# Side-chain chemistry in a minibinder against a DUF4402 protein

An extended strand poses a double chemical problem: its backbone needs hydrogen-bond partners, while its alternating greasy and polar side chains need different surroundings. Such a strand, with its neighbouring loops, formed the site on the DUF4402 domain-containing protein of Thiothrix lacustris that a 79-residue minibinder faced. All structures and binding effects here were computed rather than measured, and may be mistaken.

Target sequence: MRQPHLMLGLLTTIASAPLLADHTQAVKITIPKVAIVDIQPKTSLTFAEGGNGTVSGSHLVSITSNDPQTKLQITPTGISLTVTSSSLDCPHDSSTSTITCTVGVNITKDSTLAFNATRTTDAPPNIAYTLTQ

Starting binder: GETYDFYIPLDDEDDEFENEEFDKLLKKIAENKIEVEYIYIEVEKGKNAKKVAKKAAKIVKKKLKKVGLKGVKLRVQIQ

Predicted complex (target, then binder):
Amino acid sequence: MRQPHLMLGLLTTIASAPLLADHTQAVKITIPKVAIVDIQPKTSLTFAEGGNGTVSGSHLVSITSNDPQTKLQITPTGISLTVTSSSLDCPHDSSTSTITCTVGVNITKDSTLAFNATRTTDAPPNIAYTLTQ
Amino acid sequence: GETYDFYIPLDDEDDEFENEEFDKLLKKIAENKIEVEYIYIEVEKGKNAKKVAKKAAKIVKKKLKKVGLKGVKLRVQIQ
């Protein structure tokens, strides 16, 4: 009446065949953290004569990173900055403080970062780019 | 700080890794004069572990020389 639940011992020993071949070996090679950013062009922001108008522009941002936590920080000085377009994951709200974009691991990535800038003070206008990890 | 891992298959019939992203990273490090003291090489325990580790170190040294990186020490671990 009681059938022993004897599962036929399917001991499927799936030997990993790739590990038995002399032609393929797995090697883990670790390089310490690297973060490199290059920005072009390096020209200064110019505002309309006699006014506090908005300037539109773009930078070519070239990023090399081997860290998944790498972020691009964009720090405006003397301006309110809005990132209007980028292939990076950036917030698009206007800001007078640091804007943080997600980068992650990118061995070489060129991204055009388009922006609007509006002068907020008499301080010389600037945009600084920094990678953090 | 965090360290990033690359998996580079090694074939005994081939004396070079073919990993475009690894080679691009080394080239970028060299072009930007970034100082790298150590590169870590980890090989799983096994019959051929020492042979594989020596081949991997040789290949990495060749790639470092090709891009002009000097002073890099290789840390080899068999686990």
């Amino acid at each position: 009446m009681r059938q022993p639940h004897l599962m036929l011992g399917l001991l499927t020993t799936i030997a990993s065949a790739p590990l038995l071949a002399d032609h393929t070996q797995a090697v883990k090679i670790t390089i310490p953290k690297v973060a490199i950013v290059d920005i072009q062009p390096k020209t200064s922001l110019t505002f309309a004569e006699g006014g506090n108008g908005t300037v539109s522009g773009s930078h070519l941002v070239s990023i090399t990173s081997n860290d998944p936590q790498t972020k691009l920080q964009i720090t405006p000085t003397g301006i309110s900055l809005t990132v209007t377009s980028s292939s990076l994951d950036c917030p698009h709200d206007s800001s007078t403080s640091t804007i943080t974009c997600t980068v992650g691991v990118n061995i070489t990535k060129d991204s055009t970062l388009a922006f609007n800038a509006t002068r907020t003070t008499d301080a010389p206008p600037n945009i600084a780019y920094t990678l953090t990890q | 700080g965090e360290t990033y891992d690359f998996y580079i298959p090694l074939d005994d019939e081939d004396d070079e890794f073919e990993n475009e992203e690894f080679d691009k990273l080394l080239k970028k490090i060299a072009e930007n004069k970034i100082e790298v003291e150590y590169i870590y090489i980890e090989v799983e325990k096994g019959k051929n572990a020492k042979k594989v580790a020596k081949k991997a170190a040789k290949i990495v040294k060749k790639k470092l020389k090709k891009v002009g990186l000097k002073g890099v020490k290789l840390r080899v671990q068999i686990q």

Target residues are labelled as such; all others belong to the binder. Initially, the binder's second strand paired with the backbone of target K28 and T30. Its first helix covered target I29, I31, V34, I36 and I107, and its second helix met target Q25 and V27. Each round began from the best design so far and was compared with it.

## Round 1: L26I/K28Q

In the first helix, L26 grazed target I31, and K28 rested against target T64 and T108. The pair was predicted to be harmless but offered no gain and was not kept. The binder shifted, with I26 still grazing target I31 and Q28 brushing target V105.

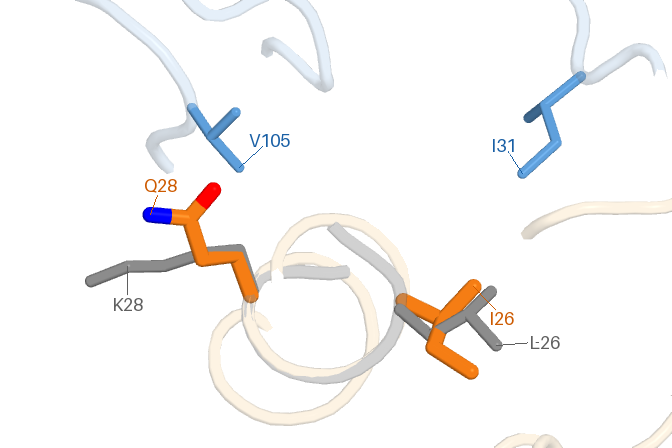
L26I/K28Q near target I31 and V105, with old side chains gray, new ones orange and target residues blue. Only one of the repeated predictions is pictured each time, with dashes for its possible hydrogen bonds; the text counts only contacts that most of the models share.

## Round 2: Y4A

Y4, in the N-terminal loop, lightly touched target I29 and I31. Alanine was predicted to impair binding. The variant could not be placed reliably, so the ring may have mattered more than its sparse contacts suggested.

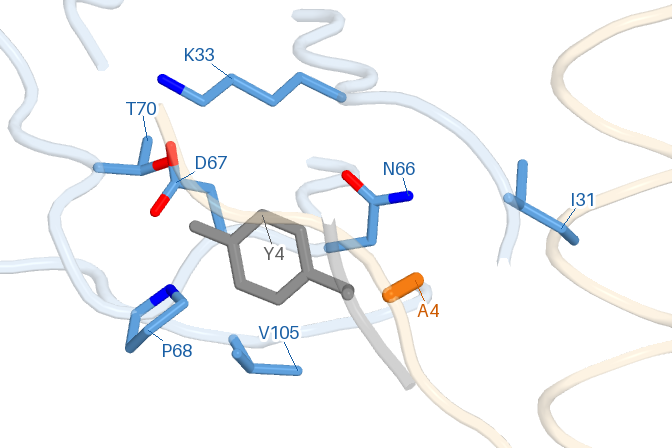
Y4A overlaid on the earlier pose, near target I31, N66 and V105.

## Round 3: D5A/Y40D

Loop residue D5 formed a salt bridge with target K28, while Y40, in the second strand, shared a backbone hydrogen bond with target T30. The modelled interface improved, and both mutations were carried forward. A5 now lay against target K28 and D40 kept the backbone bond, though binder K28 left target T108. The salt bridge appeared dispensable, but neither mutation could be credited alone.

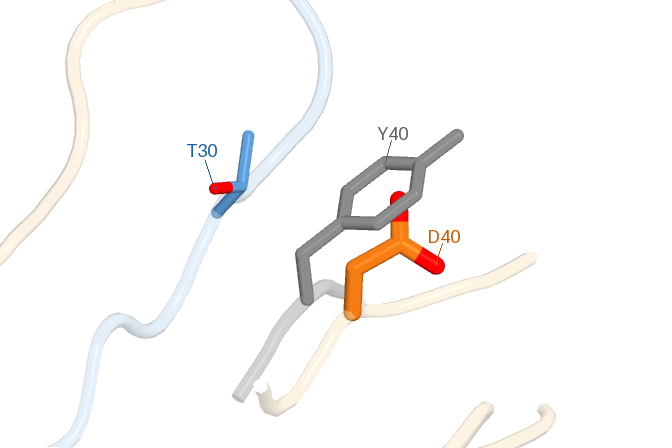
Y40D beside target T30.

## Round 4: K24R

K24, in the first helix, was by now only skimming target I107 and T108. Arginine scored above lysine and was kept. It made only faint contact with target T108, leaving the gain unexplained, although its broader charged group might reach backbone carbonyls more easily.

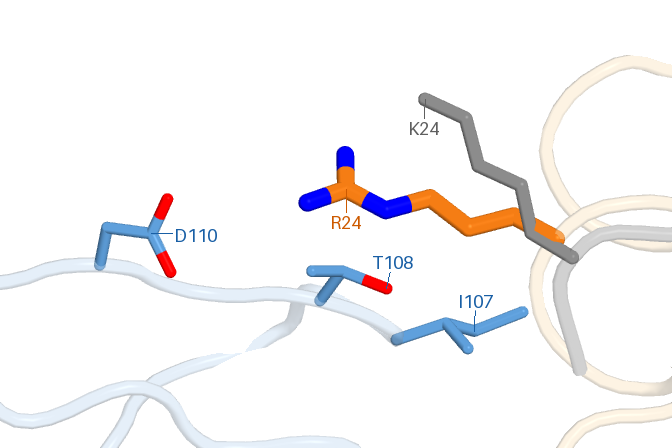
K24R near target I107, T108 and D110.

## Round 5: G1E/E42D

Terminal G1 brushed target K33 and Q69; second-strand E42 both lay against target K28 and bonded to its backbone. The pair was predicted to be harmful. E1 found no lasting partner, and D42 retained only the backbone bond. Aspartate may have been too short, though G1E could also have contributed.

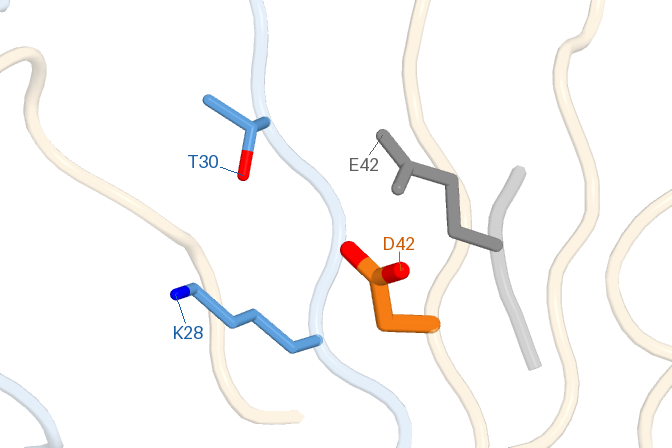
E42D beside target K28 and T30.

## Round 6: I8V

I8, in the first strand, paired with the backbone of target V27. Valine scored far below isoleucine. That bond survived, but a backbone bond that Y4 had by then formed with target N66 disappeared. Removing one methyl group may have loosened the packing that positioned the N-terminal segment.

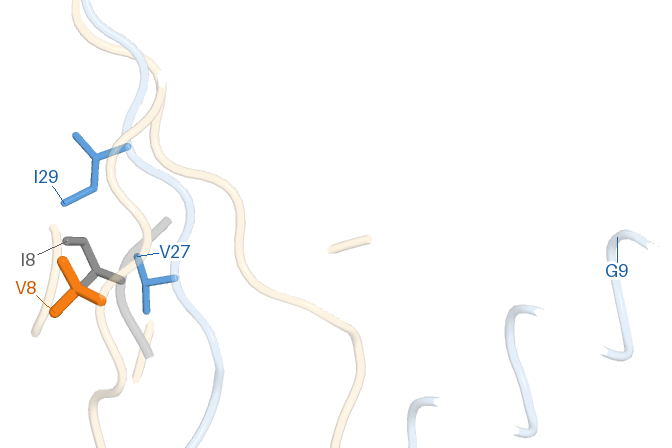
I8V near target V27 and I29.

## Round 7: E2D/A56V

Loop residue E2 grazed target D67 and P68, and A56, in the second helix, sat against target V27. The modelled interface deteriorated sharply. D2 gained a salt bridge and backbone bond with target K33, and V56 reached target V27 and I29, but L10 lost target V27. Valine may have crowded that patch, although its effect was not isolated.

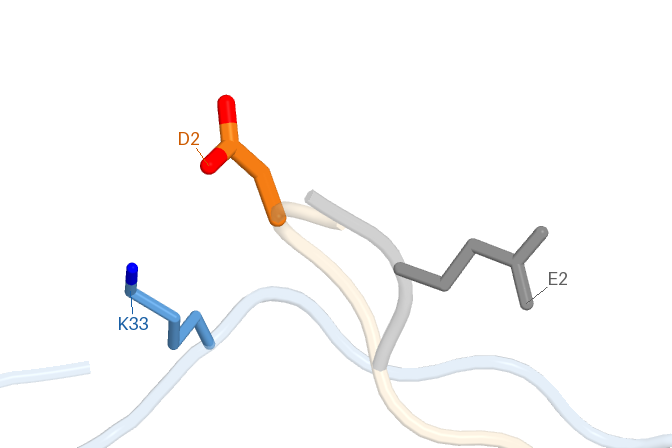
E2D beside target K33, with the old binder overlaid on the new pose.

## Round 8: E2K

This mutation reversed the charge of E2, at the fringe of target D67 and P68. It was predicted to impair binding. K2 skimmed target N66 and P68, and N48 gained a hydrogen bond to target H23. These contacts did not explain the decline.

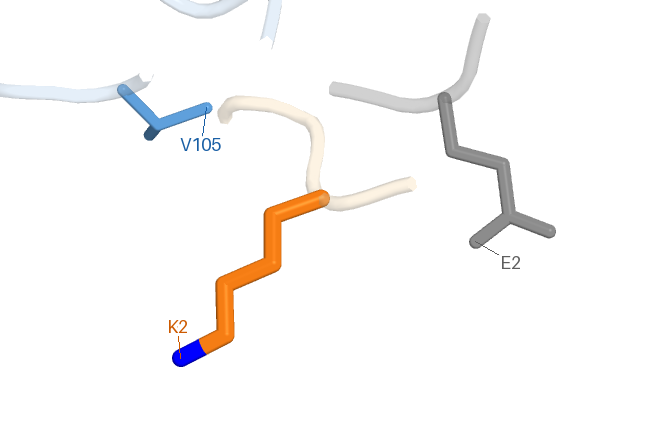
E2K with target V105, the old binder superimposed.

## Round 9: E2Q/L10A

E2 bordered target D67 and P68, while first-strand L10 covered target V27 and paired with target Q25. The variant scored far below the best design so far. The binder moved, with Q2 bonding to the backbone of target I31 and A10 to that of target H23. Losing leucine may have let the strand slip out of register, meaning that it paired with different residues.

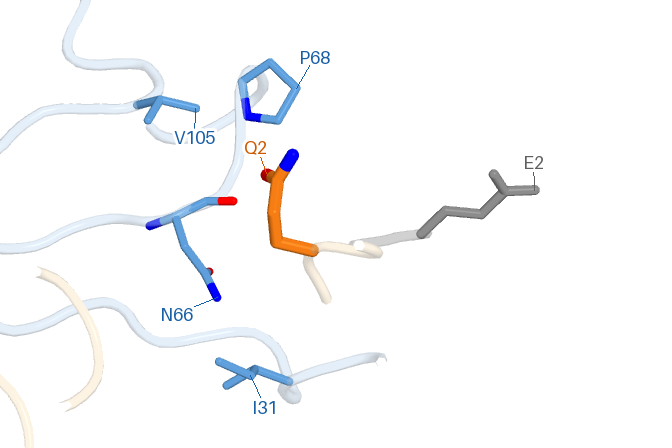
E2Q near target I31, N66 and P68, the old binder superimposed.

## Round 10: E21N/I34S

E21, in the first helix, contacted target I107, and loop residue I34 leaned on target I36. Together the mutations were predicted to be very harmful. Both new side chains scarcely reached those partners, and V36 lost target P32. Serine probably covered the greasy surface poorly, but E21N might have shared the blame.

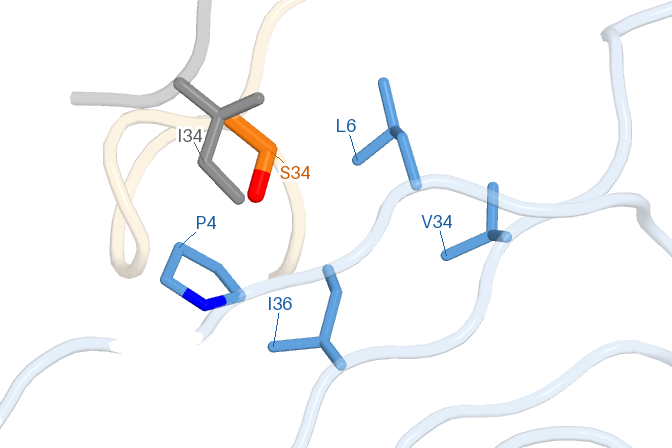
I34S near target V34 and I36.

## Round 11: Y4F/L10F

Y4 nestled against target N66, V105 and I107, with its backbone bonded to the first; L10 met target Q25 and V27. The pair was predicted to impair binding severely. No dependable placement emerged, so the missing hydroxyl at position 4 and the bulkier ring at 10 both remained possible causes.

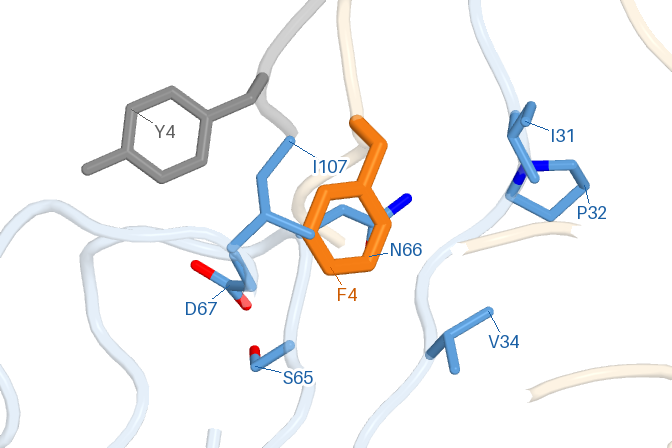
Y4F overlaid on the earlier pose, near target I31, N66 and I107.

## Round 12: I8F

An aromatic ring replaced the side chain of I8, the backbone partner of target V27. The modelled interface deteriorated greatly. F8 kept the bond and pressed against target V27 and I29, but A56 lost target V27. Since valine also fared badly, this position seemed to need isoleucine's particular shape.

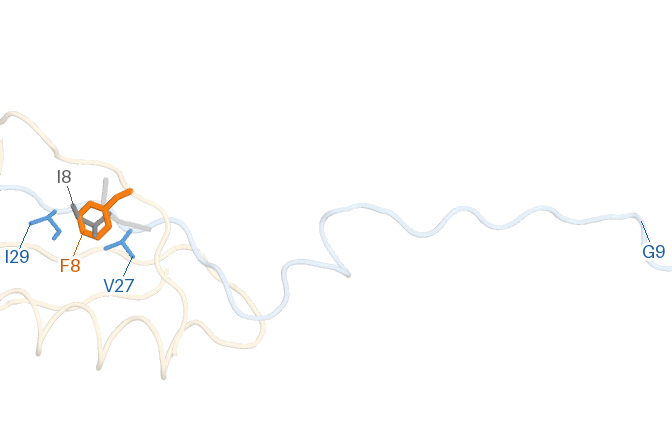
I8F near target V27 and I29.

## Round 13: T3V/I34V

In separate loops, T3 rested on target K33 and N66, and I34 on target I36. The pair was predicted to be helpful and was carried forward. Both valines kept those partners, although E21 lost target I107 and L25 lost target V34. The contacts gave no clear reason for the gain; replacing threonine's hydroxyl with a methyl perhaps made burial easier, but neither mutation was tested alone.

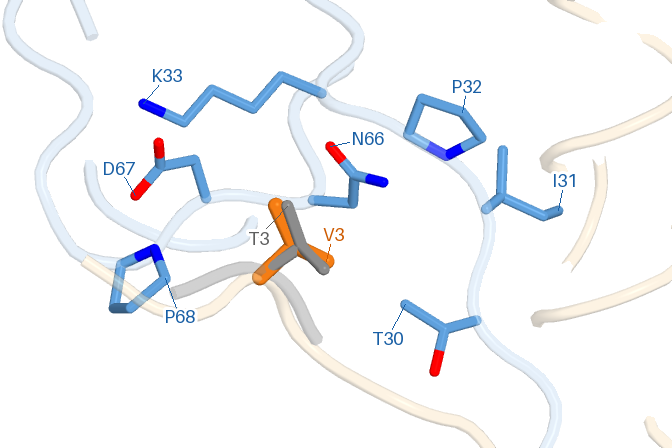
T3V near target K33 and N66.

## Round 14: E2Y/Y7L

E2 lightly touched target D67 and P68, and first-strand Y7 lay along target K28. This variant scored far below the best design so far. In a shifted pose, Y2 bonded to the backbone of target I31, and L7 met target L6, M7 and A26. Y4 exchanged target N66 for target I29, suggesting another slip in register.

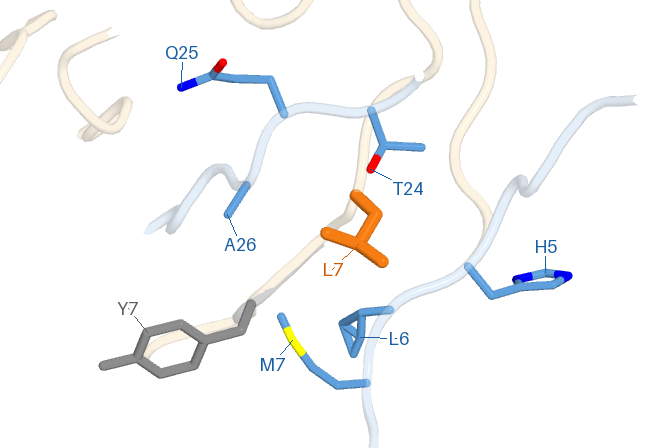
Y7L near target L6, M7 and A26, the old binder superimposed.

## Round 15: L10R/A49L

L10 covered target V27 and paired with target Q25, which second-helix A49 just reached. The mutations were predicted to be highly harmful. L49 added little contact, while R10 paired with target H23 and lay against target T24 and Q25. The resemblance to round 9 suggested that leucine helped set the register, though it was never changed alone.

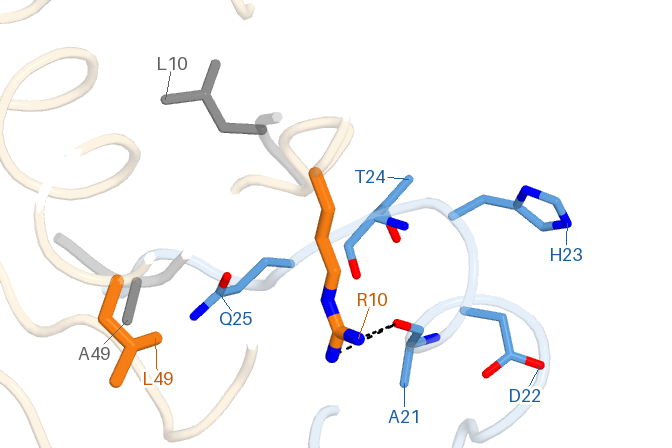
L10R/A49L near target H23, T24 and Q25, the old binder superimposed.

## Round 16: F6Y/E42Q

F6 and E42, in the first and second strands, paired with target I29 and K28 respectively. The modelled interface deteriorated markedly. Q42 preserved its contacts, whereas Y6 lost its backbone bond and only skimmed the target strand. The added hydroxyl may have suited these nonpolar surroundings poorly, though losing the charge at 42 could also have mattered.

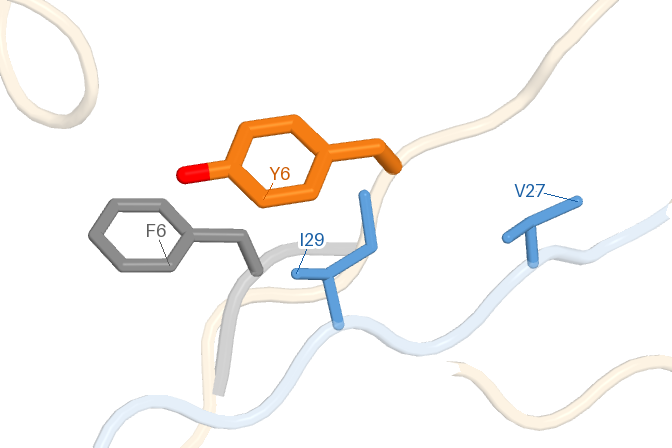
F6Y near target V27 and I29, the old binder superimposed.

## Round 17: E2V/V3H

E2 grazed target D67 and P68, and V3 sat against target K33 and N66. The pair was predicted to impair binding greatly. V2 settled on target P68, H3 moved to target T30 and P32, and Y4 switched its backbone bond from target N66 to target I31. The loop's earlier arrangement apparently fitted better.

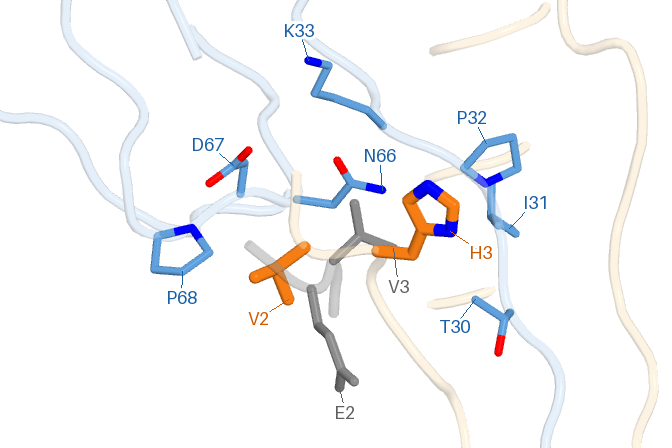
E2V/V3H near target T30, P32 and P68.

## Round 18: N32E/Y38F

N32, in the first helix, contacted target I36; Y38, in the second strand, covered target P32. The result scored far below the best design so far. E32 stayed on target I36, F38 nearly lost target P32, and V3 and Y4 lost contacts with target N66. Charge beside a greasy residue and looser proline packing were both plausible costs.

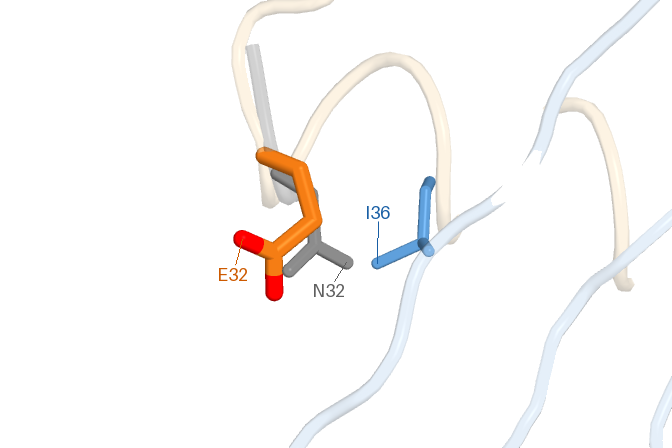
N32E beside target I36.

## Round 19: Y7D/V43K

Y7 lay along target K28, and second-strand V43 against target V27. The modelled interface deteriorated severely. The binder shifted, bringing D7 to target T24, while K43 hydrogen-bonded to target Q25 and still touched target V27. Losing the ring, placing charge on a nonpolar patch, or both may have unsettled the pairing.

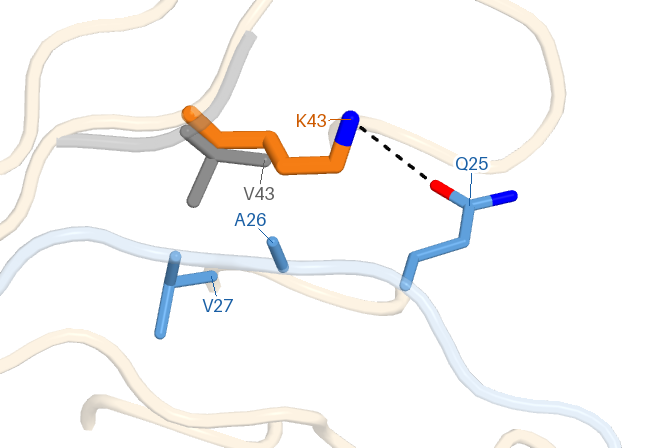
V43K near target Q25, A26 and V27, the old binder superimposed.

## The final design: T3V/D5A/K24R/I34V/Y40D

The best design overall came from round 13 and included the mutations of rounds 3 and 4. It scored far above the start, with a confidently predicted interface.

Final binder: GEVYAFYIPLDDEDDEFENEEFDRLLKKIAENKVEVEYIDIEVEKGKNAKKVAKKAAKIVKKKLKKVGLKGVKLRVQIQ

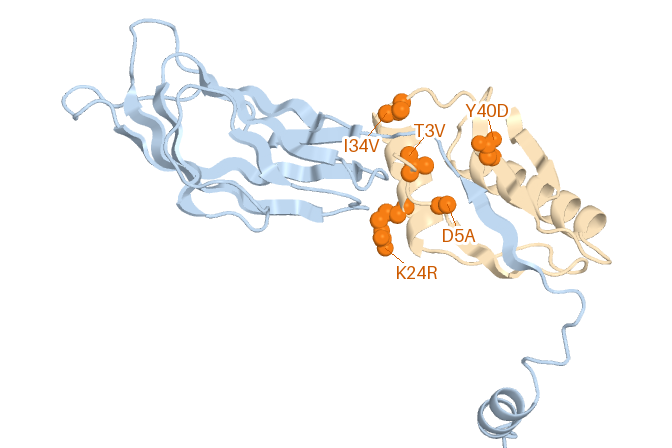
The final complex, with the target pale blue, the binder pale orange and the mutated side chains as orange spheres.

## What this target wants from a binder

The predictions favored pairing along both edges of the target strand: F6, I8 and L10 with target I29, V27 and Q25, and D40 and E42 with target T30 and K28. Nonpolar side chains completed the fit. L10, V43 and A56 covered target V27; F17, F22, L25 and I39 covered the patch formed by target I29 and I31; and binder V34 met target I36.

Single mutations gave the clearest preferences: isoleucine at 8, tyrosine over alanine at 4, glutamate over lysine at 2, and arginine over lysine at 24. In the final model, Y4 bonded to the backbone of target N66, and R24 to that of target I107. Paired mutations more tentatively favored small nonpolar residues at 3, 5 and 34, and keeping F6, Y7, L10, Y38 and E42.

The predictions argued against resizing side chains around target V27, adding polar or charged groups to the greasy patches, and moving the N-terminal loop off target N66. Extra contacts, even a salt bridge, were no guarantee of better predicted binding when the existing packing or register was disturbed.